Researcher: What is the starting design, and how does it sit on its target?

The target, an SMI1/KNR4 family protein from Eubacteriales: MKLILRLLSIDKIEDFEKIYRMVLPEKYKLFIIEFGGGYFGYANIYSLDNSSNYFIMKHKSFVPNVYLPIADNGCGDFYVLKCNGEYCSDKIYYYTHDSQEITETAYHDILEYLLDVGLKAL

The starting nanobody: QVQLQESGGGLVQAGGSLRLSCAASGSISGFIAIDWDRQAPGKQRELVATILGILLTAYADSVKGRFTISRDNAKNTVYLQMNSLKPEDTAVYYCNALQLISDDDPPQYWGQGTQVTVSS

Modelled complex:
Amino acid sequence: MKLILRLLSIDKIEDFEKIYRMVLPEKYKLFIIEFGGGYFGYANIYSLDNSSNYFIMKHKSFVPNVYLPIADNGCGDFYVLKCNGEYCSDKIYYYTHDSQEITETAYHDILEYLLDVGLKAL
Amino acid sequence: QVQLQESGGGLVQAGGSLRLSCAASGSISGFIAIDWDRQAPGKQRELVATILGILLTAYADSVKGRFTISRDNAKNTVYLQMNSLKPEDTAVYYCNALQLISDDDPPQYWGQGTQVTVSS
Repeated sequence: MKLILRLLSIDKIEDFEKIYRMVLPEKYKLFIIEFGGGYFGYANIYSLDNSSNYFIMKHKSFVPNVYLPIADNGCGDFYVLKCNGEYCSDKIYYYTHDSQEITETAYHDILEYLLDVGLKAL
Repeated sequence: QVQLQESGGGLVQAGGSLRLSCAASGSISGFIAIDWDRQAPGKQRELVATILGILLTAYADSVKGRFTISRDNAKNTVYLQMNSLKPEDTAVYYCNALQLISDDDPPQYWGQGTQVTVSS
């Protein structure tokens, strides 16, 4: 993996966290630095780049305010983080738009999600 | 087509250490994910460690704090450092890698395995 393929510098990630008053999970930030947002295999991962079609804040209004959508299933449902104040947890939850329910996933962090859904490696 | 070959297995006493190597016949810079799996006789194969890209690692609960996965793209080699070994770690260890080439399902490459035996 070449670092020259990164879509977003760490400075821009830090600016995002300051602007939106969030502390994002470290593994999510490392993923964005190395791979950026968009499609990662079969997964659709939101970006922290405000010029991207996959910019994470374009999707924020679709879920309750305590949650942050980081990915979707292409059918209106979201994979979300739960944020307590500024701090967003590593654990991945699922928002079902039809029922407006939040359920736990088996994914303890974004890496498990990326391996299972994105790469079909689990 | 890339081939993977594991080495570094052997017999070791409990509490000891081993370093497994997974040497590739070609460049590993295009591999998106590289895993170590293990299989003990009569048991299901289990994921031991994975590295996604160069920064993101994950481990099975049974090996956290004892095992470390790493990759060295310049040497086309992936390593599994195994410390504080237990008899329960006895298994054949396999490396495997996924290469993201295009929109197709990524091809997966497997090594032939290396035996690790931990005596009490």

Modeller: The structures and outcomes here all come from computational prediction, not measurement. Numbering is sequential along each chain, with no antibody scheme. The nanobody rests mainly through CDR2 on a largely hydrophobic patch of target helices. Its Leu52 and Leu56 each meet several nonpolar side chains, while the backbone of its Ile54 and Leu55 hydrogen-bonds to target Glu34.

Researcher: Take arginine in place of Leu52, which lies against target Phe35, Phe40, Leu111 and Leu114. Is this mutant a stronger or weaker binder than the starting design?

Modeller: Much weaker, by prediction, and it has no reliable pose. Burying a charge among phenylalanines and leucines is probably too costly.

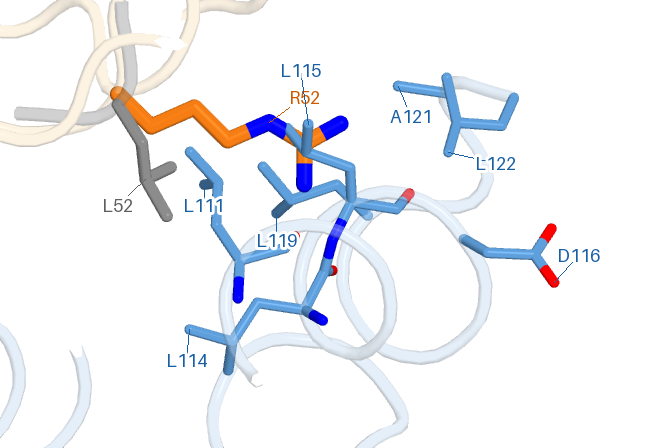
Arginine in place of Leu52, overlaid on the earlier pose near target Leu111, Leu114 and Leu115, with the old side chain gray, the new one orange and target residues blue. Throughout, dashed lines are the polar contacts of just the one model drawn; the text goes by what most predictions agree on, which may be fewer bonds.

Researcher: Gly53 in CDR2 only grazes target Glu34 and Phe35. Describe how a mutant with proline there binds compared with the running best, still the starting design.

Modeller: It is predicted to bind more weakly, with no dependable placement. Glycine allows backbone angles that proline forbids, and this loop may need them.

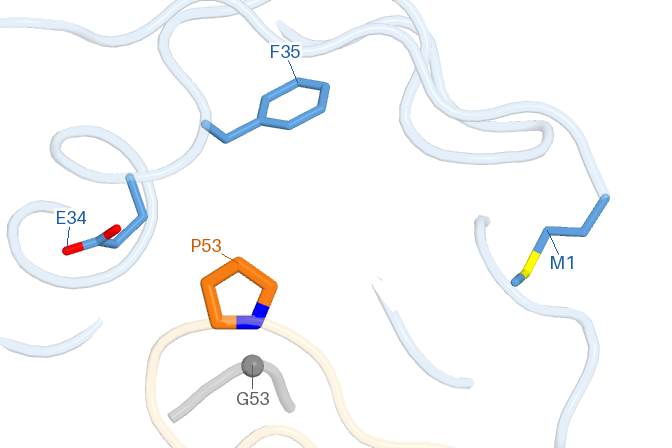
Proline in place of Gly53, with target Glu34 and Phe35.

Researcher: Now pair aspartate in place of Gly53 with isoleucine in place of Ser29, a CDR1 residue without lasting target contact. Does that strengthen or weaken the complex?

Modeller: It weakens the modelled complex greatly and leaves the pose uncertain. Aspartate could be repelled by target Glu34, though either mutation might be responsible.

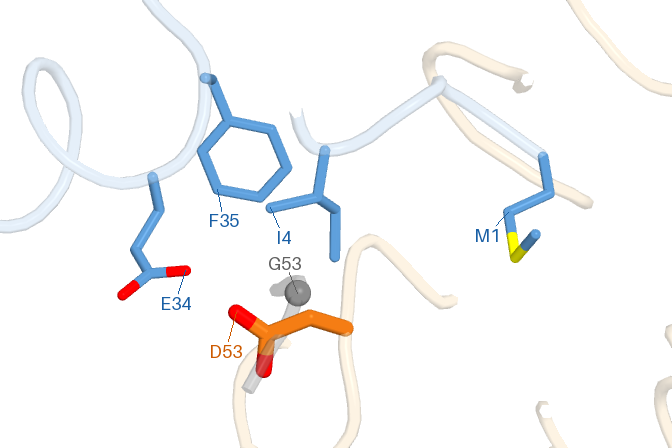
Aspartate in place of Gly53, with target Glu34 and Phe35.

Researcher: Ile32 in CDR1 leans on target Phe35 and Leu119. With methionine there and valine in place of Gly53, is binding stronger or weaker?

Modeller: Weaker, the prediction says, and no clear pose emerges. Both new residues are nonpolar, so shape or backbone strain may be the trouble, but their effects can't be separated.

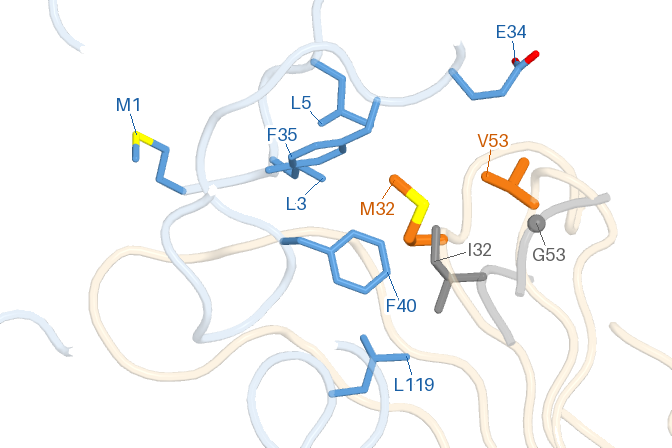
Methionine in place of Ile32 and valine in place of Gly53, with target Glu34, Phe35, Phe40 and Leu119.

Researcher: How does valine in place of Leu52, in its hydrophobic cluster, together with proline in place of Gly53, compare with the running best?

Modeller: It is expected to bind more weakly, again without a trustworthy pose. Valine has less reach than leucine, but proline alone already gives a setback, so this says little about valine.

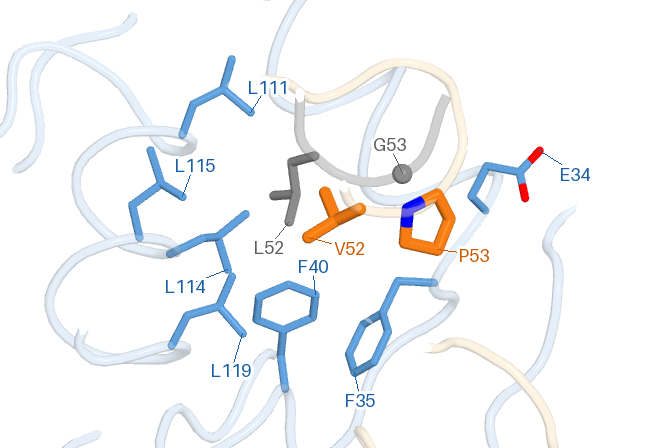
Valine in place of Leu52 and proline in place of Gly53, with target Glu34, Phe35, Phe40 and Leu111.

Researcher: Consider leucine in place of Ile32, beside target Phe35 and Leu119, and histidine in place of Thr50, a CDR2 residue touching target Leu115. Do they strengthen or weaken the complex?

Modeller: They weaken it in the prediction, and the pose is unresolved. Leucine branches differently from isoleucine, and histidine is bulkier than threonine. Either could disturb the fit.

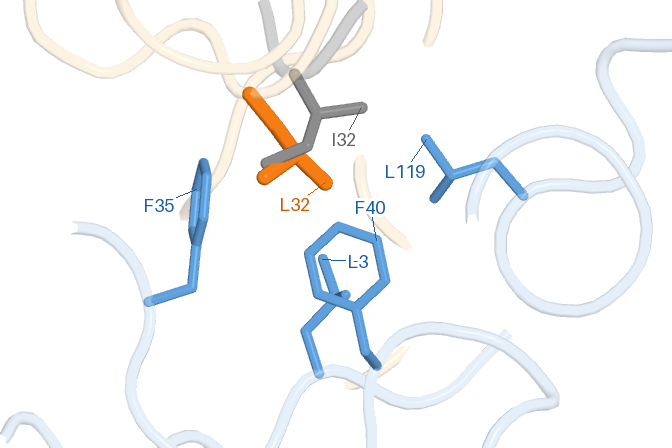
Leucine in place of Ile32, with target Leu3, Phe35, Phe40 and Leu119.

Researcher: Is valine in place of Leu52 with aspartate in place of Gly53, both beside target Phe35, stronger or weaker than the running best?

Modeller: Far weaker, as computed, with no credible pose. The valine and proline pair loses less and differs only at position 53, so aspartate looks especially unwelcome there, perhaps because target Glu34 is close.

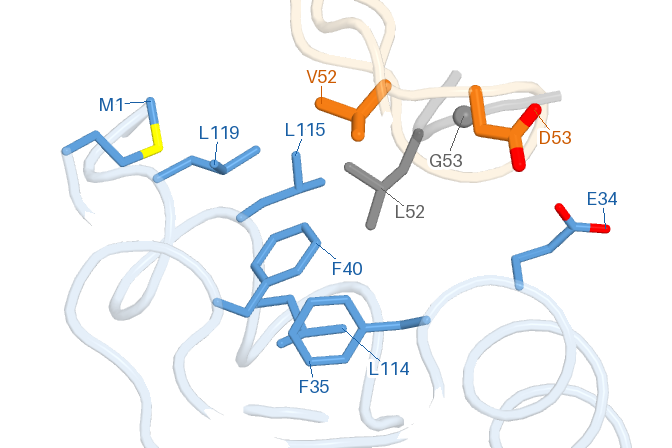
Valine in place of Leu52 and aspartate in place of Gly53, with target Glu34, Phe35 and Phe40.

Researcher: Asp105 in CDR3 just brushes target Tyr42. Describe how a mutant with asparagine there binds.

Modeller: It is predicted to bind about as the running best does, and the mutation isn't kept. Asparagine finds no consistent partner, suggesting that the charge at this peripheral position matters little.

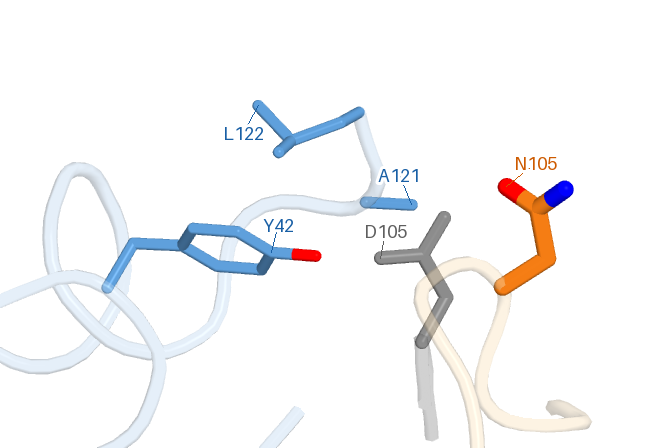
Asparagine in place of Asp105, with target Tyr42.

Researcher: Next is arginine in place of Ile54, whose backbone bonds to target Glu34, with valine in place of Pro106, a CDR3 residue with no regular contact. Does this strengthen or weaken the complex?

Modeller: It strengthens the predicted complex, and this mutant becomes the running best. Arg54 keeps the backbone hydrogen bond and also lies against Glu34, while Val106 reaches target Met1. A positive charge beside glutamate and a new nonpolar contact are both plausible gains, and neither is isolated.

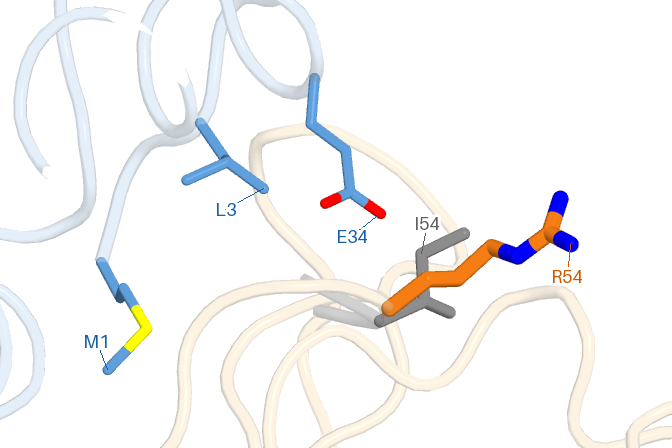
Arginine in place of Ile54, with target Met1, Leu3 and Glu34.

Researcher: Ala58 in CDR2 touches target Leu111, and Gln108 in CDR3 has no stable contact. With aspartate in place of Ala58 and arginine in place of Gln108, is binding stronger or weaker?

Modeller: Weaker in the model, so the pair is dropped. Asp58 forms a salt bridge with target Lys27, but sits near the target's Asp109 and Glu112, and repulsion may outweigh that gain. Arg108 only skims target Ala121. Elsewhere, binder Leu52 loses Phe35, although Ile32 gains Phe40 and Leu55 gains contact with Glu34.

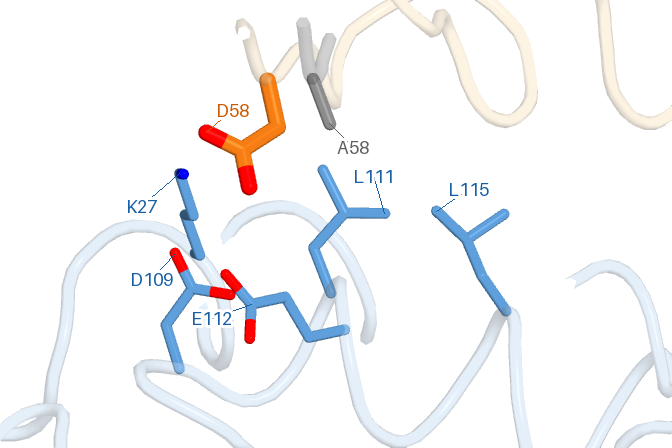
Aspartate in place of Ala58, with target Lys27, Asp109, Leu111 and Glu112.

Researcher: Leu100 in CDR3 rests on target Leu5. How does lysine there, along with arginine in place of the unengaged Gln108, compare with the running best?

Modeller: It is predicted to bind much more tightly and becomes the running best. Lys100 lies along target Leu3 and hydrogen-bonds to its backbone, while Arg108 lightly touches Leu119 and Ala121. Binder Leu98, Asp103 and Ile32 pick up target Met1, Ile4 and Phe40 respectively, though Leu52 loses Leu114. CDR3 seems to settle against the target's N-terminal stretch, but the credit belongs to the pair.

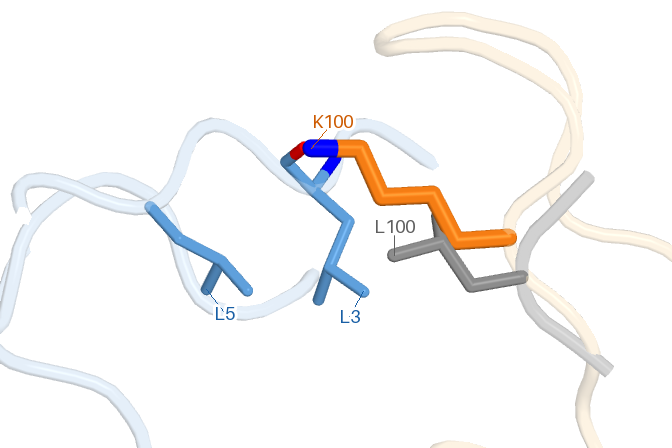
Lysine in place of Leu100, with target Leu3 and Leu5.

Researcher: Does tyrosine in place of Ala58, next to target Leu111, strengthen or weaken the complex?

Modeller: It strengthens it, by prediction, and is carried forward. Tyr58 keeps Leu111 and adds target Glu112, Leu115 and Leu122, while the binder's framework residue Leu47 gains Ala121. The uncharged ring probably covers nonpolar surface that alanine can't reach, without the repulsion aspartate would face.

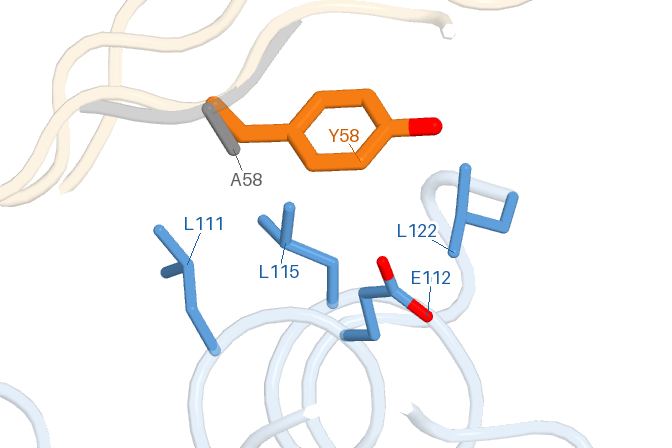
Tyrosine in place of Ala58, with target Leu111, Glu112, Leu115 and Leu122.

Researcher: Leu56 in CDR2 nestles among target Lys27, Leu30, Phe31 and Leu111, and Leu98 in CDR3 meets Met1 and Leu119. Is glutamine in place of Leu56 with alanine in place of Leu98 stronger or weaker?

Modeller: Much weaker, as modelled, with no reliable pose. One mutation makes a nonpolar contact polar and the other shortens one, so either could cost hydrophobic packing.

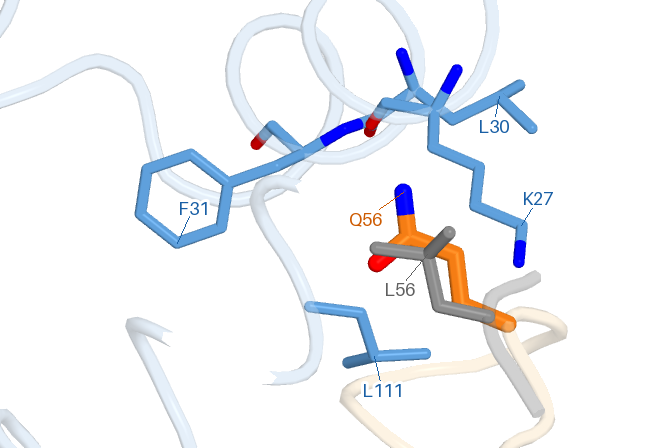
Glutamine in place of Leu56, overlaid on the earlier pose with target Lys27, Leu30, Phe31 and Leu111.

Researcher: Describe the binding with aspartate in place of that same Leu56 and glycine in place of Asp103, which touches target Ile4 and makes a backbone-to-backbone hydrogen bond with Leu3.

Modeller: It is expected to be far weaker than the running best, and its placement is uncertain. Aspartate would put charge into a mostly oily site, despite target Lys27, and glycine could loosen CDR3. Both Leu56 mutants carry a second mutation, so the case for leucine is only suggestive.

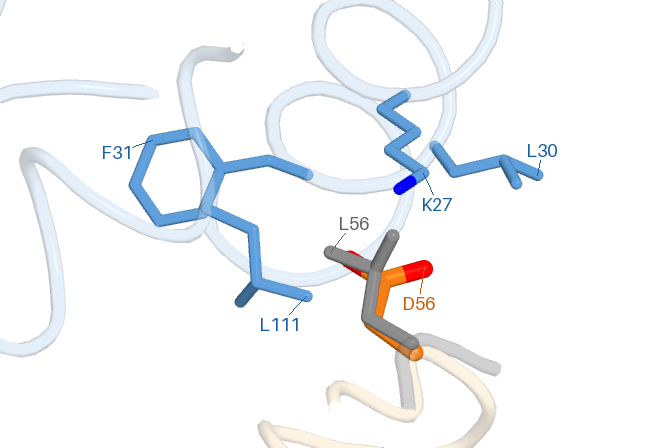
Aspartate in place of Leu56, overlaid on the earlier pose with target Lys27, Leu30, Phe31 and Leu111.

Researcher: Leu52 now contacts target Phe35, Phe40 and Leu111, and Gly53 still grazes Glu34 and Phe35. Do phenylalanine in place of Leu52 and methionine in place of Gly53 strengthen or weaken the complex?

Modeller: They weaken the computed complex sharply. Phe52 keeps both target phenylalanines but trades Leu111 for Leu115, Met53 lies against Glu34 and Phe35, and binder Leu56 loses Lys27. The contacts alone don't explain so large a drop, though the combined bulk may displace the loop.

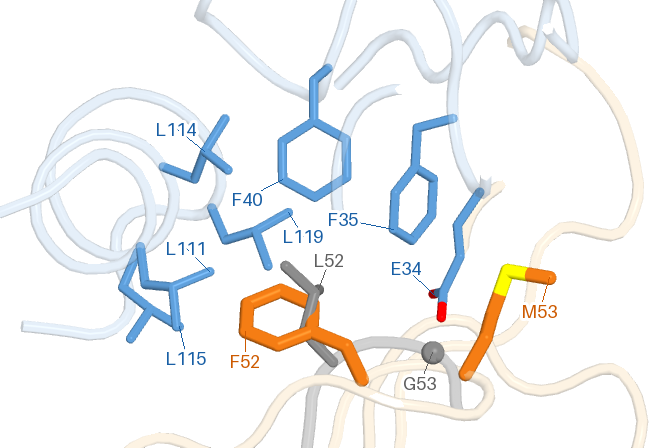
Phenylalanine in place of Leu52 and methionine in place of Gly53, with target Glu34, Phe35, Phe40, Leu111 and Leu115.

Researcher: With only methionine in place of Leu52, in that same cluster, is binding stronger or weaker?

Modeller: Neither. It is predicted to be about on par with the running best, so leucine stays. Met52 adds target Phe31 and Leu114, binder Thr57 gains a backbone hydrogen bond to Lys27, and Lys100 gains Leu5. However, Ile32 loses Phe40, Leu56 loses Leu30, and Lys100 loses its bond to Leu3. The flexible nonpolar chain seems to fit, with gains and losses cancelling.

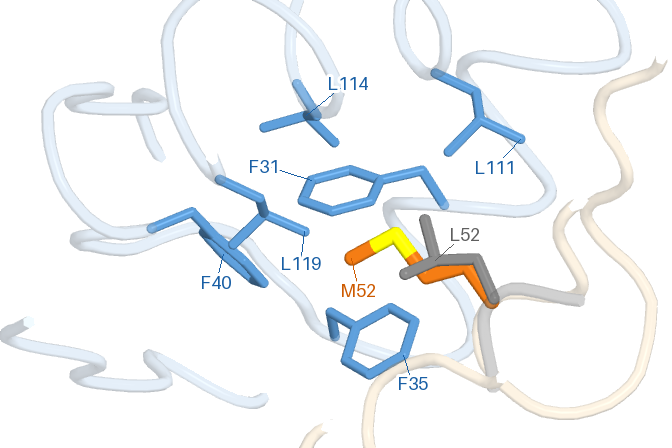
Methionine in place of Leu52, with target Phe31, Phe35, Phe40, Leu111 and Leu114.

Researcher: Which design is best overall?

Modeller: The one carrying Arg54, Tyr58, Lys100, Val106 and Arg108. It is predicted to bind far better than the start, with a confidently modelled interface.

Its sequence: QVQLQESGGGLVQAGGSLRLSCAASGSISGFIAIDWDRQAPGKQRELVATILGRLLTYYADSVKGRFTISRDNAKNTVYLQMNSLKPEDTAVYYCNALQKISDDDVPRYWGQGTQVTVSS

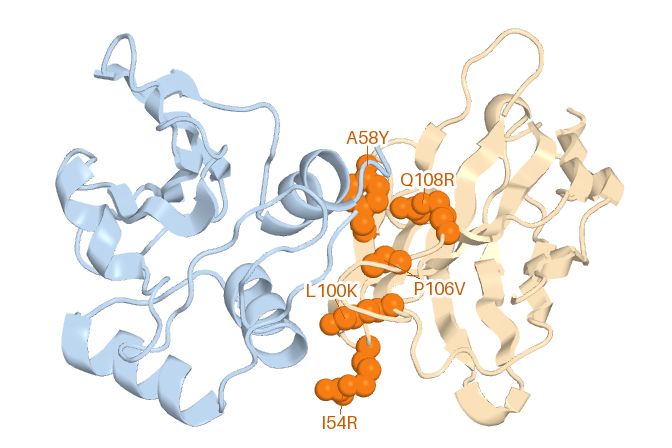
The whole final complex, with the target pale blue, the binder pale orange and side chains that differ from the start as orange spheres.

Researcher: What does this target want from a binder?

Modeller: The predictions favor a hydrophobic core against target Phe31, Phe35, Phe40 and Leu111. That means leucine or methionine at binder position 52, probably with Leu56 and Ile32 alongside, and tyrosine at 58 to extend the cover to target Leu115 and Leu122. Glycine is favored at 53, since every mutant replacing it fares worse.

Around the core, they favor long, positively charged side chains, although these all arrive in paired mutations. In the final model, binder Arg54 forms a salt bridge with target Glu34, while Lys100 and Arg108 hydrogen-bond to the backbone of Leu3 and Leu119. Binder Leu98, Asp103 and Val106 also hold the target's N-terminal stretch.

The predictions argue against arginine at 52, proline or aspartate at 53 and, less certainly, polar residues at 56, aspartate at 58, or added bulk at 52 and 53 together.